The target is the PasA protein from Haliea.

Target sequence: MSSLRGQANHALYLGRILLQSWEQAQGAESLPAHLLAQAFGPAVRQHLLRAYGWFLLDLQKPAQLPAEPPACVAALPPTAPGKAQPAELTEFAQLEADGWLAPLLQEPGTETPRRSEGSLAATASGLPDRTELQSIADRLDAAFSRMGDLLDEC

Starting binder sequence: SDALELVIFLRENGNSPDAYSVLYDYMKNLDPEEFEETIREMEEDLEEEGDEEGLAFVRIMKFAAKNFSPEEFEAVMESFLEALREEEDSQ

The predicted pose of the binder on its target:
């Protein structure tokens, strides 16, 4: 049996073991870096997206759960009548648009290359590189832990 | 070894997540000697055909089998396959 928090943590775990394997394969230098990025990047992204979606549902606690986790705050089911949406969802929506979640939500190869000063090496594939995905995973882990502590105190 | 048949199988199934699952299940049940022979021949055949996606999968499986315990190998490969299925379902 899994809770929403359990689903989020499980998806994060699946992404993190792939990141670990990717790091070890890259360090072994037995495979070209672009091949590793092609194989691992999409898989890690999918797990982190699902972890984030389950986390968003856990924050919102909707009356009816969707069959699949949402991809972003905008995709959440409607807030129950008479309930205010948690203020944290506004924060995460901003992080999606202009923060550390933005690279996670970007579709590979479907748009003009991303540009920012000093950060666009990964944009040739349209996916974040391993270091950026690792950073996103670490930030999700921190966010999951912070929210878990708050809920337990209530 | 059945390497060529496996490469053809991947091509005929469009490198789908289900095809990769069948490949993984087949390979994990081979003796270590047969595993190494089959994977080496698959690498050669996939390179010759220019199937970079199939080549990446096979090389990651080869790396994981060489460098991880059997339990870790399964965890990594199953997480990989899960992600591929989830990506397909969201399209």
């Amino acid at each position: 049996m899994s809770s929403l928090r359990g689903q989020a943590n499980h998806a994060l775990y699946l992404g993190r073991i792939l990141l670990q394997s990717w790091e070890q394969a890259q360090g072994a230098e037995s495979l070209p870096a672009h091949l590793l990025a092609q194989a691992f990047g999409p898989a890690v992204r999918q797990h982190l997206l699902r972890a984030y979606g389950w986390f968003l549902l856990d924050l919102q606690k909707p009356a009816q759960l969707p069959a699949e986790p949402p991809a972003c705050v905008a995709a959440l089911p409607p807030t129950a009548p008479g309930k205010a949406q948690p203020a944290e969802l506004t924060e995460f929506a901003q992080l999606e648009a202009d923060g550390w979640l933005a690279p996670l939500l970007q579709e590979p190869g479907t748009e003009t290359p991303r540009r920012s000063e000093g950060s666009l090496a990964a944009t040739a594939s349209g996916l974040p590189d391993r270091t950026e995905l690792q950073s996103i995973a670490d930030r999700l882990d921190a966010a999951f832990s912070r929210m878990g502590d708050l809920l337990d105190e209530c | 070894s059945d390497a060529l048949e496996l490469v053809i199988f991947l091509r005929e199934n469009g490198n789908s997540p289900d095809a990769y699952s069948v490949l993984y299940d087949y390979m994990k049940n081979l003796d270590p000697e047969e595993f190494e022979e089959t994977i080496r021949e698959m690498e050669e055949d996939l390179e010759e055909e220019g199937d970079e996606e199939g080549l990446a999968f096979v090389r990651i499986m080869k790396f994981a089998a060489k460098n991880f315990s059997p339990e870790e190998f399964e965890a990594v490969m199953e997480s990989f396959l899960e992600a591929l299925r989830e990506e397909e379902d969201s399209q």

All structures and binding effects here were computed rather than measured.

Introducing V76L and A83L into the binder lowered its predicted affinity for the target. Both mutations enlarged side chains on binder helix 5. Neither the starting design nor this candidate could be placed reliably on the target, so there were no contacts to explain the drop. The starting sequence remained the working design.

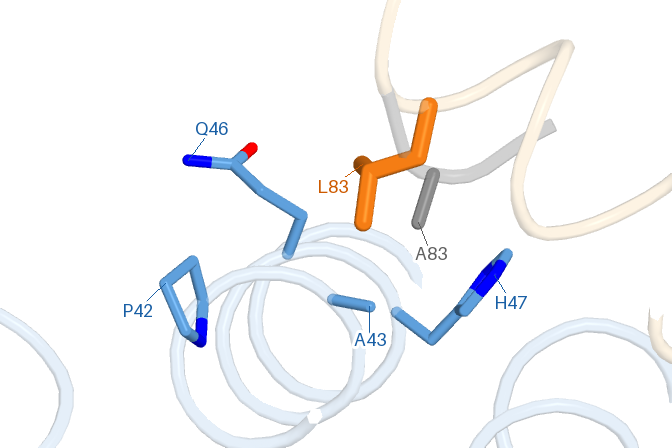
A83L is shown with target P42, A43, Q46 and H47, with the old side chain in gray, the new one in orange and target residues in blue. Here and below, any dashes link polar atoms that lie close in one sampled model; a bond that most other predictions lack is treated as absent in the text.

In the L84M variant, the modelled interaction was strengthened. The binder now settled into a defined position, although the new methionine on helix 5 made no consistent contact with the target. Its flexible side chain may have helped the binder's own helices fit together, but the contacts did not establish that. L84M was carried forward.

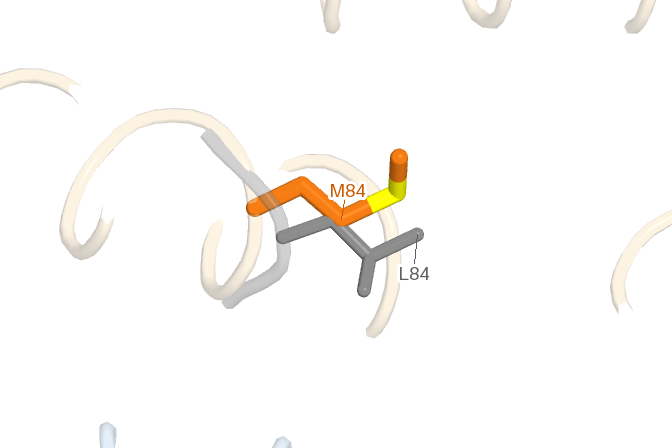
L84M is shown with no target residue near enough to draw.

The computed effect of F63T with E72T was strongly detrimental. F63, on binder helix 4, had rested against target A25, while E72, on helix 5, had no regular partner on the target. The candidate had no dependable binding position. Threonine offers much less nonpolar surface than phenylalanine, and its branched side chain is a poor helix former, so either mutation could have contributed. Neither was kept.

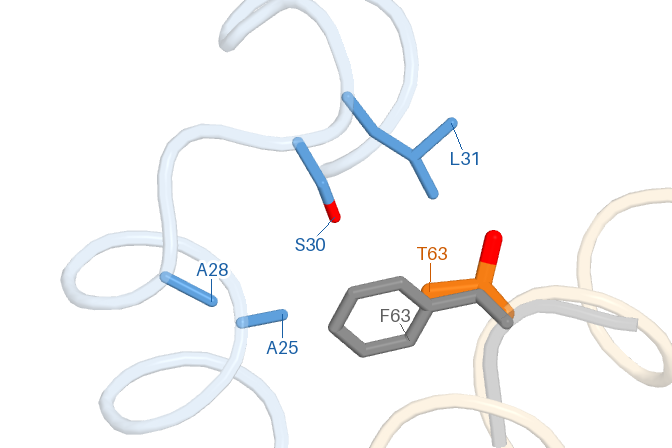
F63T is overlaid on the earlier design's pose, beside target A25, A28, S30 and L31.

With E82G and A83M, the predicted interaction was badly undermined. On binder helix 5, E82 had touched target H47, and A83 had sat against target A43 and H47. After the change, the binder's placement became uncertain. Glycine may have loosened the helix, or methionine may have been too large for a spot where the two proteins approached closely. The pair was dropped.

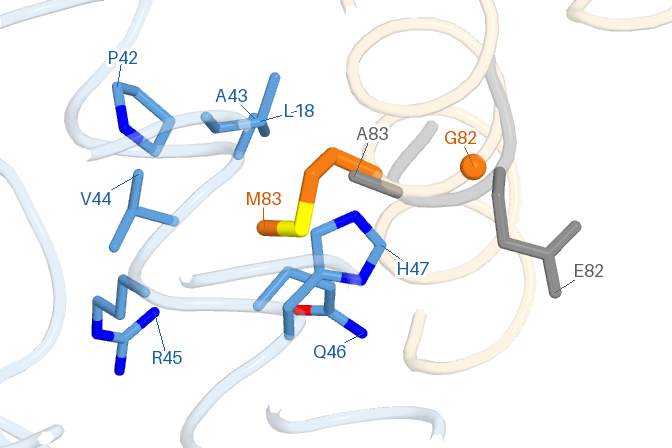
A83M and E82G are overlaid on the earlier design's pose, with target L18 and P42 through H47.

The candidate carrying F63Y and S79I was predicted to bind far more loosely than the working design. Binder F63 had contacted target A25. S79, on helix 5, had nestled among target L14, I17 and L18 while hydrogen bonding to the L14 backbone and to H47. No convincing complex emerged for the candidate. Isoleucine might seem suited to those nonpolar neighbors, but it adds bulk and removes the hydroxyl. That was a plausible cause, though the tyrosine could also have mattered, and both were discarded.

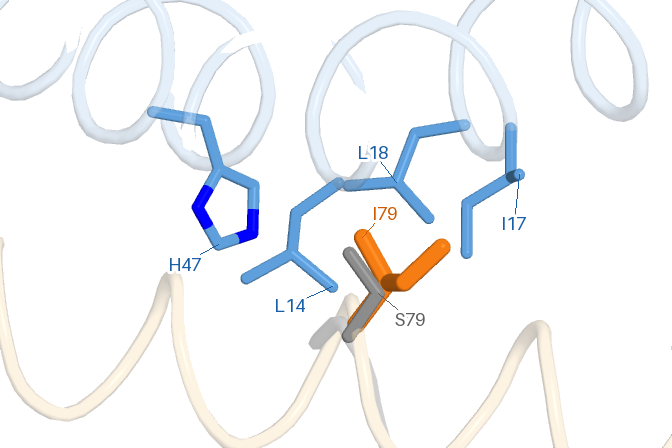
S79I is overlaid on the earlier design's pose, among target L14, I17, L18 and H47.

Once F80A was in the sequence, expected affinity was much lower. The phenylalanine on binder helix 5 had covered a hydrophobic patch formed by target L18, A39, F40 and A43, and with alanine the binder no longer found a clear position. A methyl group presumably left too much of that patch uncovered. F80 stayed.

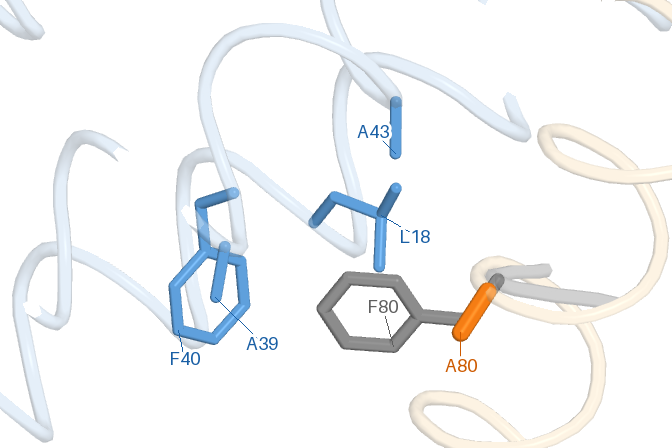
F80A is overlaid on the earlier design's pose, facing target L18, A39, F40 and A43.

Introducing E87R raised the binder's predicted affinity. Near the end of helix 5, the glutamate had lain against target Q46, and arginine kept that contact while also reaching target P42. Longer reach or removal of a negative charge from a very acidic binder may have helped, although no salt bridge appeared. E87R joined the working design.

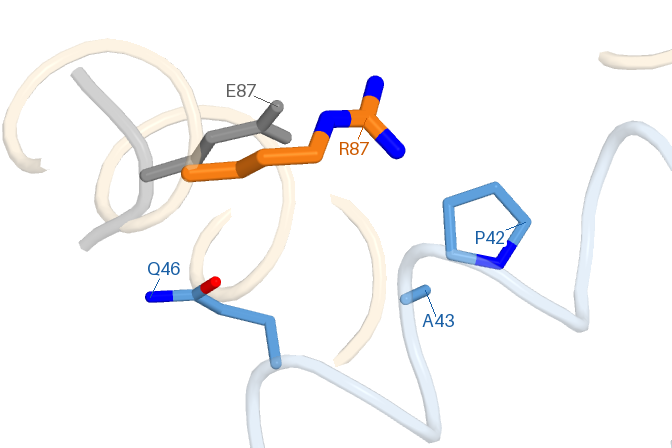
E87R is shown beside target P42, A43 and Q46.

In the F63W variant, the computed interaction was stronger. In the working design, this helix 4 phenylalanine had met target Q24 and A25. Tryptophan retained both and extended to target A28 and L31. The larger ring system probably covered more of the nonpolar surface where that target helix runs into a loop. F63W was retained.

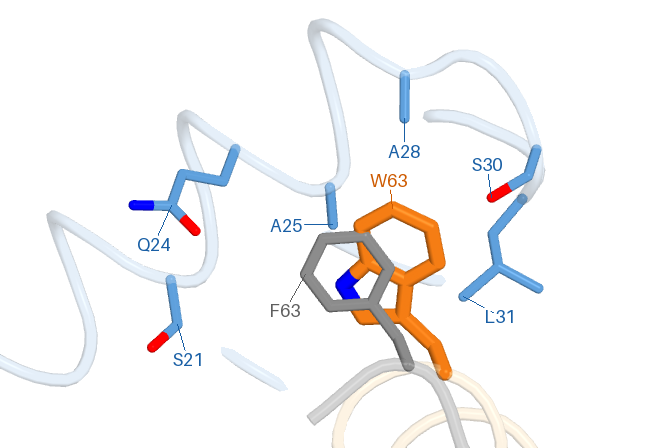
F63W is shown with target S21, Q24, A25, A28, S30 and L31.

The effect of E72S with R87H on modelled binding was severely detrimental. Little changed at the mutated helix 5 sites: position 72 still had no lasting target contact, and histidine touched target Q46 as arginine had. Elsewhere, binder I60 lost target L35, and binder W63 lost target A28 while gaining S21. This suggested a shift of helix 4, but did not account well for so large a drop or show which mutation caused it. The working design was unchanged.

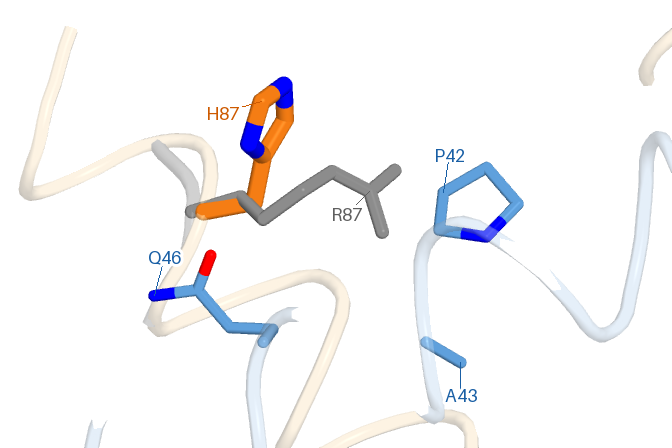
R87H is shown beside target P42, A43 and Q46.

Due to I60V, the predicted interaction was undermined. Isoleucine on binder helix 4 had spanned target L35, A39 and F40, whereas valine reached only F40. Both are branched and hydrophobic, so the loss probably came from valine being one carbon shorter. I60 was kept.

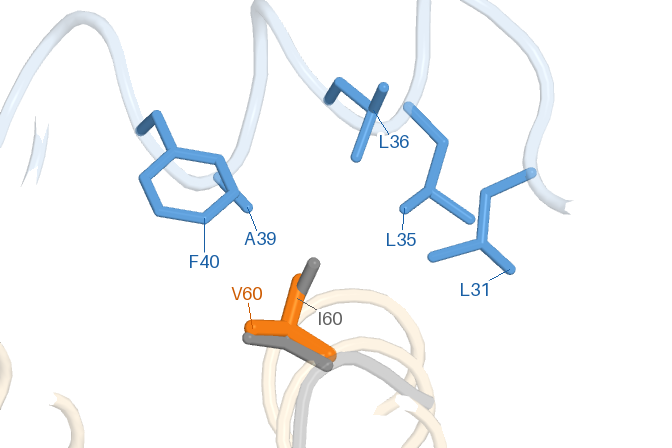
I60V is shown with target L31, L35, L36, A39 and F40.

With F80Y and R87E, the binder was expected to be far looser than the working design. Binder F80 had occupied the patch at target L18, A39, F40 and A43, and R87 had touched target Q46, but the candidate could not be positioned with any certainty. Burying tyrosine's hydroxyl among nonpolar residues may have been costly, and R87E also reversed an earlier gain. Neither went forward.

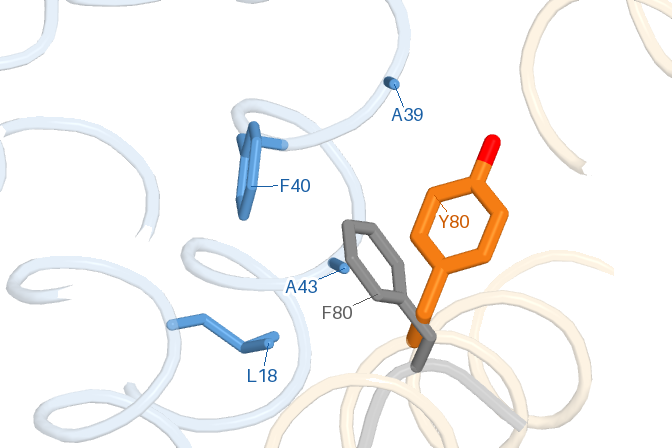
F80Y is overlaid on the earlier design's pose, facing target L18, A39, F40 and A43.

Once F80M was in place, computed affinity fell sharply. Methionine still reached target L18 and F40 but gave up A39 and A43. Binder I60 also lost target L35, and binder W63 lost target A28. Hydrophobic character alone was apparently insufficient here, and the broad phenyl ring may have both filled the patch and helped seat helix 4. F80 again stayed.

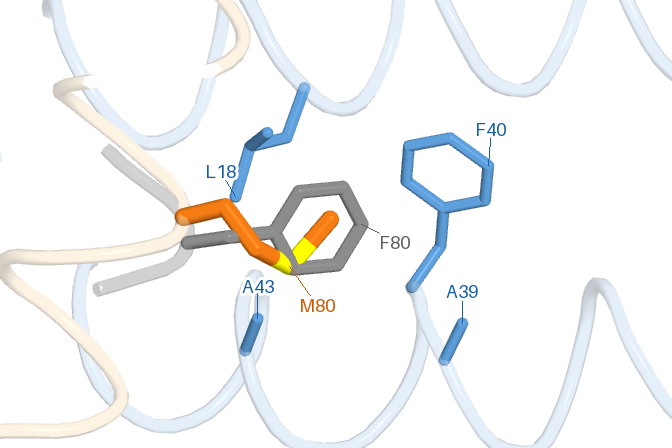
F80M is shown against target L18, A39, F40 and A43.

Introducing W63Y and R87W greatly lowered predicted affinity. Binder W63 had covered target Q24, A25, A28 and L31, and R87 had met target Q46, while the candidate gave no trustworthy arrangement. Tyrosine's smaller ring and polar tip may have suited that surface poorly, but the bulky tryptophan at binder position 87 could have shared the blame. Both were set aside.

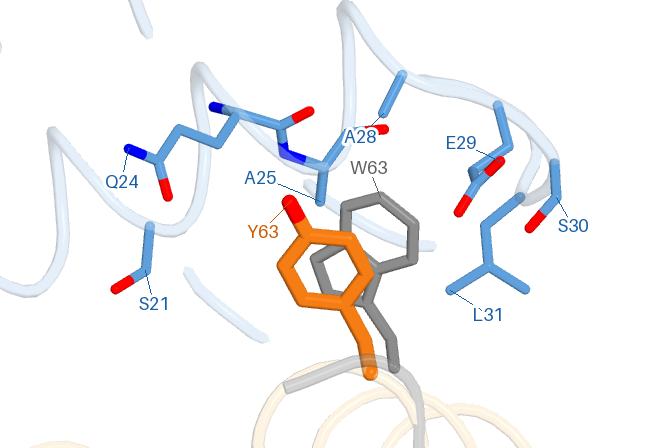
W63Y is shown with target S21, Q24, A25 and A28 through L31.

In the E53D variant, the modelled interaction was essentially preserved. Neither glutamate nor the shorter aspartate at this helix 4 position engaged the target consistently, and the charge stayed the same, which would explain the lack of an effect. The working design kept E53.

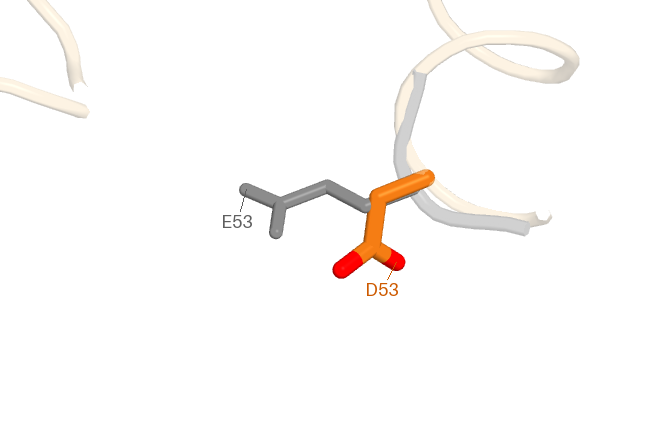
E53D is shown with no target residue close enough to include.

The predicted effect of A56I with R87F was favorable. On binder helix 4, alanine had only grazed target L35, whereas isoleucine lay against L35, Q38 and A39. On helix 5, phenylalanine kept the contact with target Q46 and added G118, S119, L120 and T123. Binder W63 lost target A28 and binder S79 lost target I17, but the added packing seemingly outweighed this. Either mutation could have driven the gain, and both were carried forward.

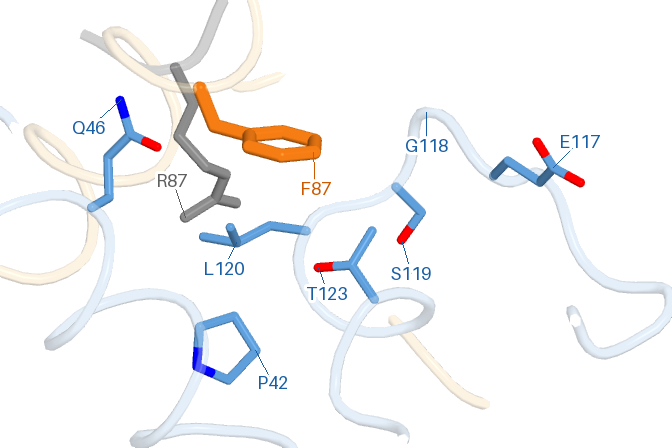
R87F is shown with target P42, Q46, E117 through L120, and T123.

With E53D made in this updated working design, the computed interaction was largely undisturbed. This time binder E53 had a hydrogen bond to target S119, which aspartate did not maintain. Binder F87 also lost target S119, L120 and T123, while binder E86 gained a hydrogen bond to target H47. Either these changes offset each other or the contacts around target S119 were worth little. E53D was not adopted.

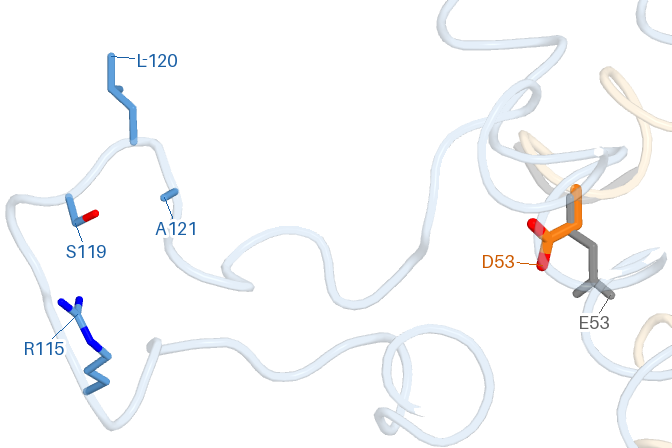
E53D is shown near target R115, S119, L120 and A121.

The candidate with A64L and F87H was predicted to bind more tightly than the working design. On binder helix 4, A64 had no persistent target contact, and leucine only brushed target S21. Histidine at binder position 87 gave up phenylalanine's contacts with target G118, S119, L120 and T123 and just skimmed Q46, while binder S79 regained target I17. These contacts did not readily explain the gain. Leucine may have improved packing within the binder, but it was never tested alone. Both mutations were kept.

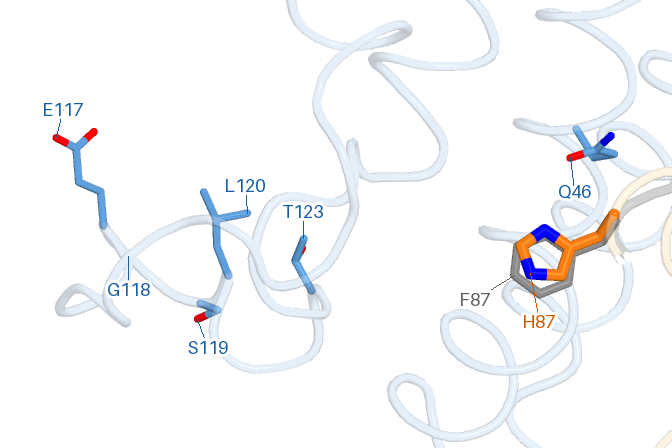
F87H is shown with target Q46, E117 through L120, and T123.

That candidate was the best overall, with a confidently modelled interface and far better predicted binding than the start. It differed from the starting binder by A56I, F63W, A64L, L84M and E87H.

Final binder sequence: SDALELVIFLRENGNSPDAYSVLYDYMKNLDPEEFEETIREMEEDLEEEGDEEGLIFVRIMKWLAKNFSPEEFEAVMESFLEAMREHEDSQ

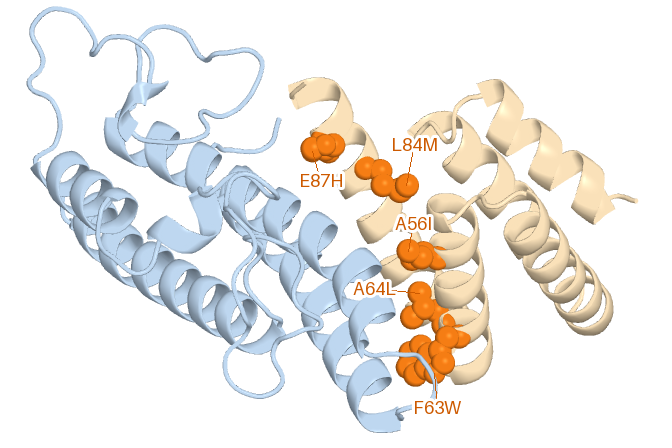
The whole final complex is shown with the target in pale blue, the binder in pale orange and side chains that differ from the start as orange spheres.

Taken together, the predictions favored a hydrophobic face on binder helices 4 and 5, supported by well-placed polar groups. The clearest preference was for phenylalanine at binder position 80, over target L18, A39, F40 and A43. On helix 4, they favored tryptophan at 63, which in the final model contacted target Q24, A25 and L31 and hydrogen bonded to S30. Isoleucine was preferred to valine at 60, against target L35 and A39, and binder I56 extended that nonpolar contact, though it arrived as part of a pair.

Where helix 5 approached the target closely, the favored designs kept small residues: S79, hydrogen bonded to target H47 and the L14 backbone, and A83, against target A43, Q46 and H47. The evidence for both came from paired mutations. Around them, binder F68 and V76 met target S21, binder E82 lay against target H47, and binder E86 formed a salt bridge with target R50. Methionine was favored at binder position 84 despite lacking a stable target contact, while position 87 showed no simple rule.

The predictions argued most directly against replacing binder F80 with alanine or methionine and against shortening I60. Less directly, they disfavored tyrosine at 63 or 80, threonine at 63, glycine at 82 and extra bulk at 79 or 83.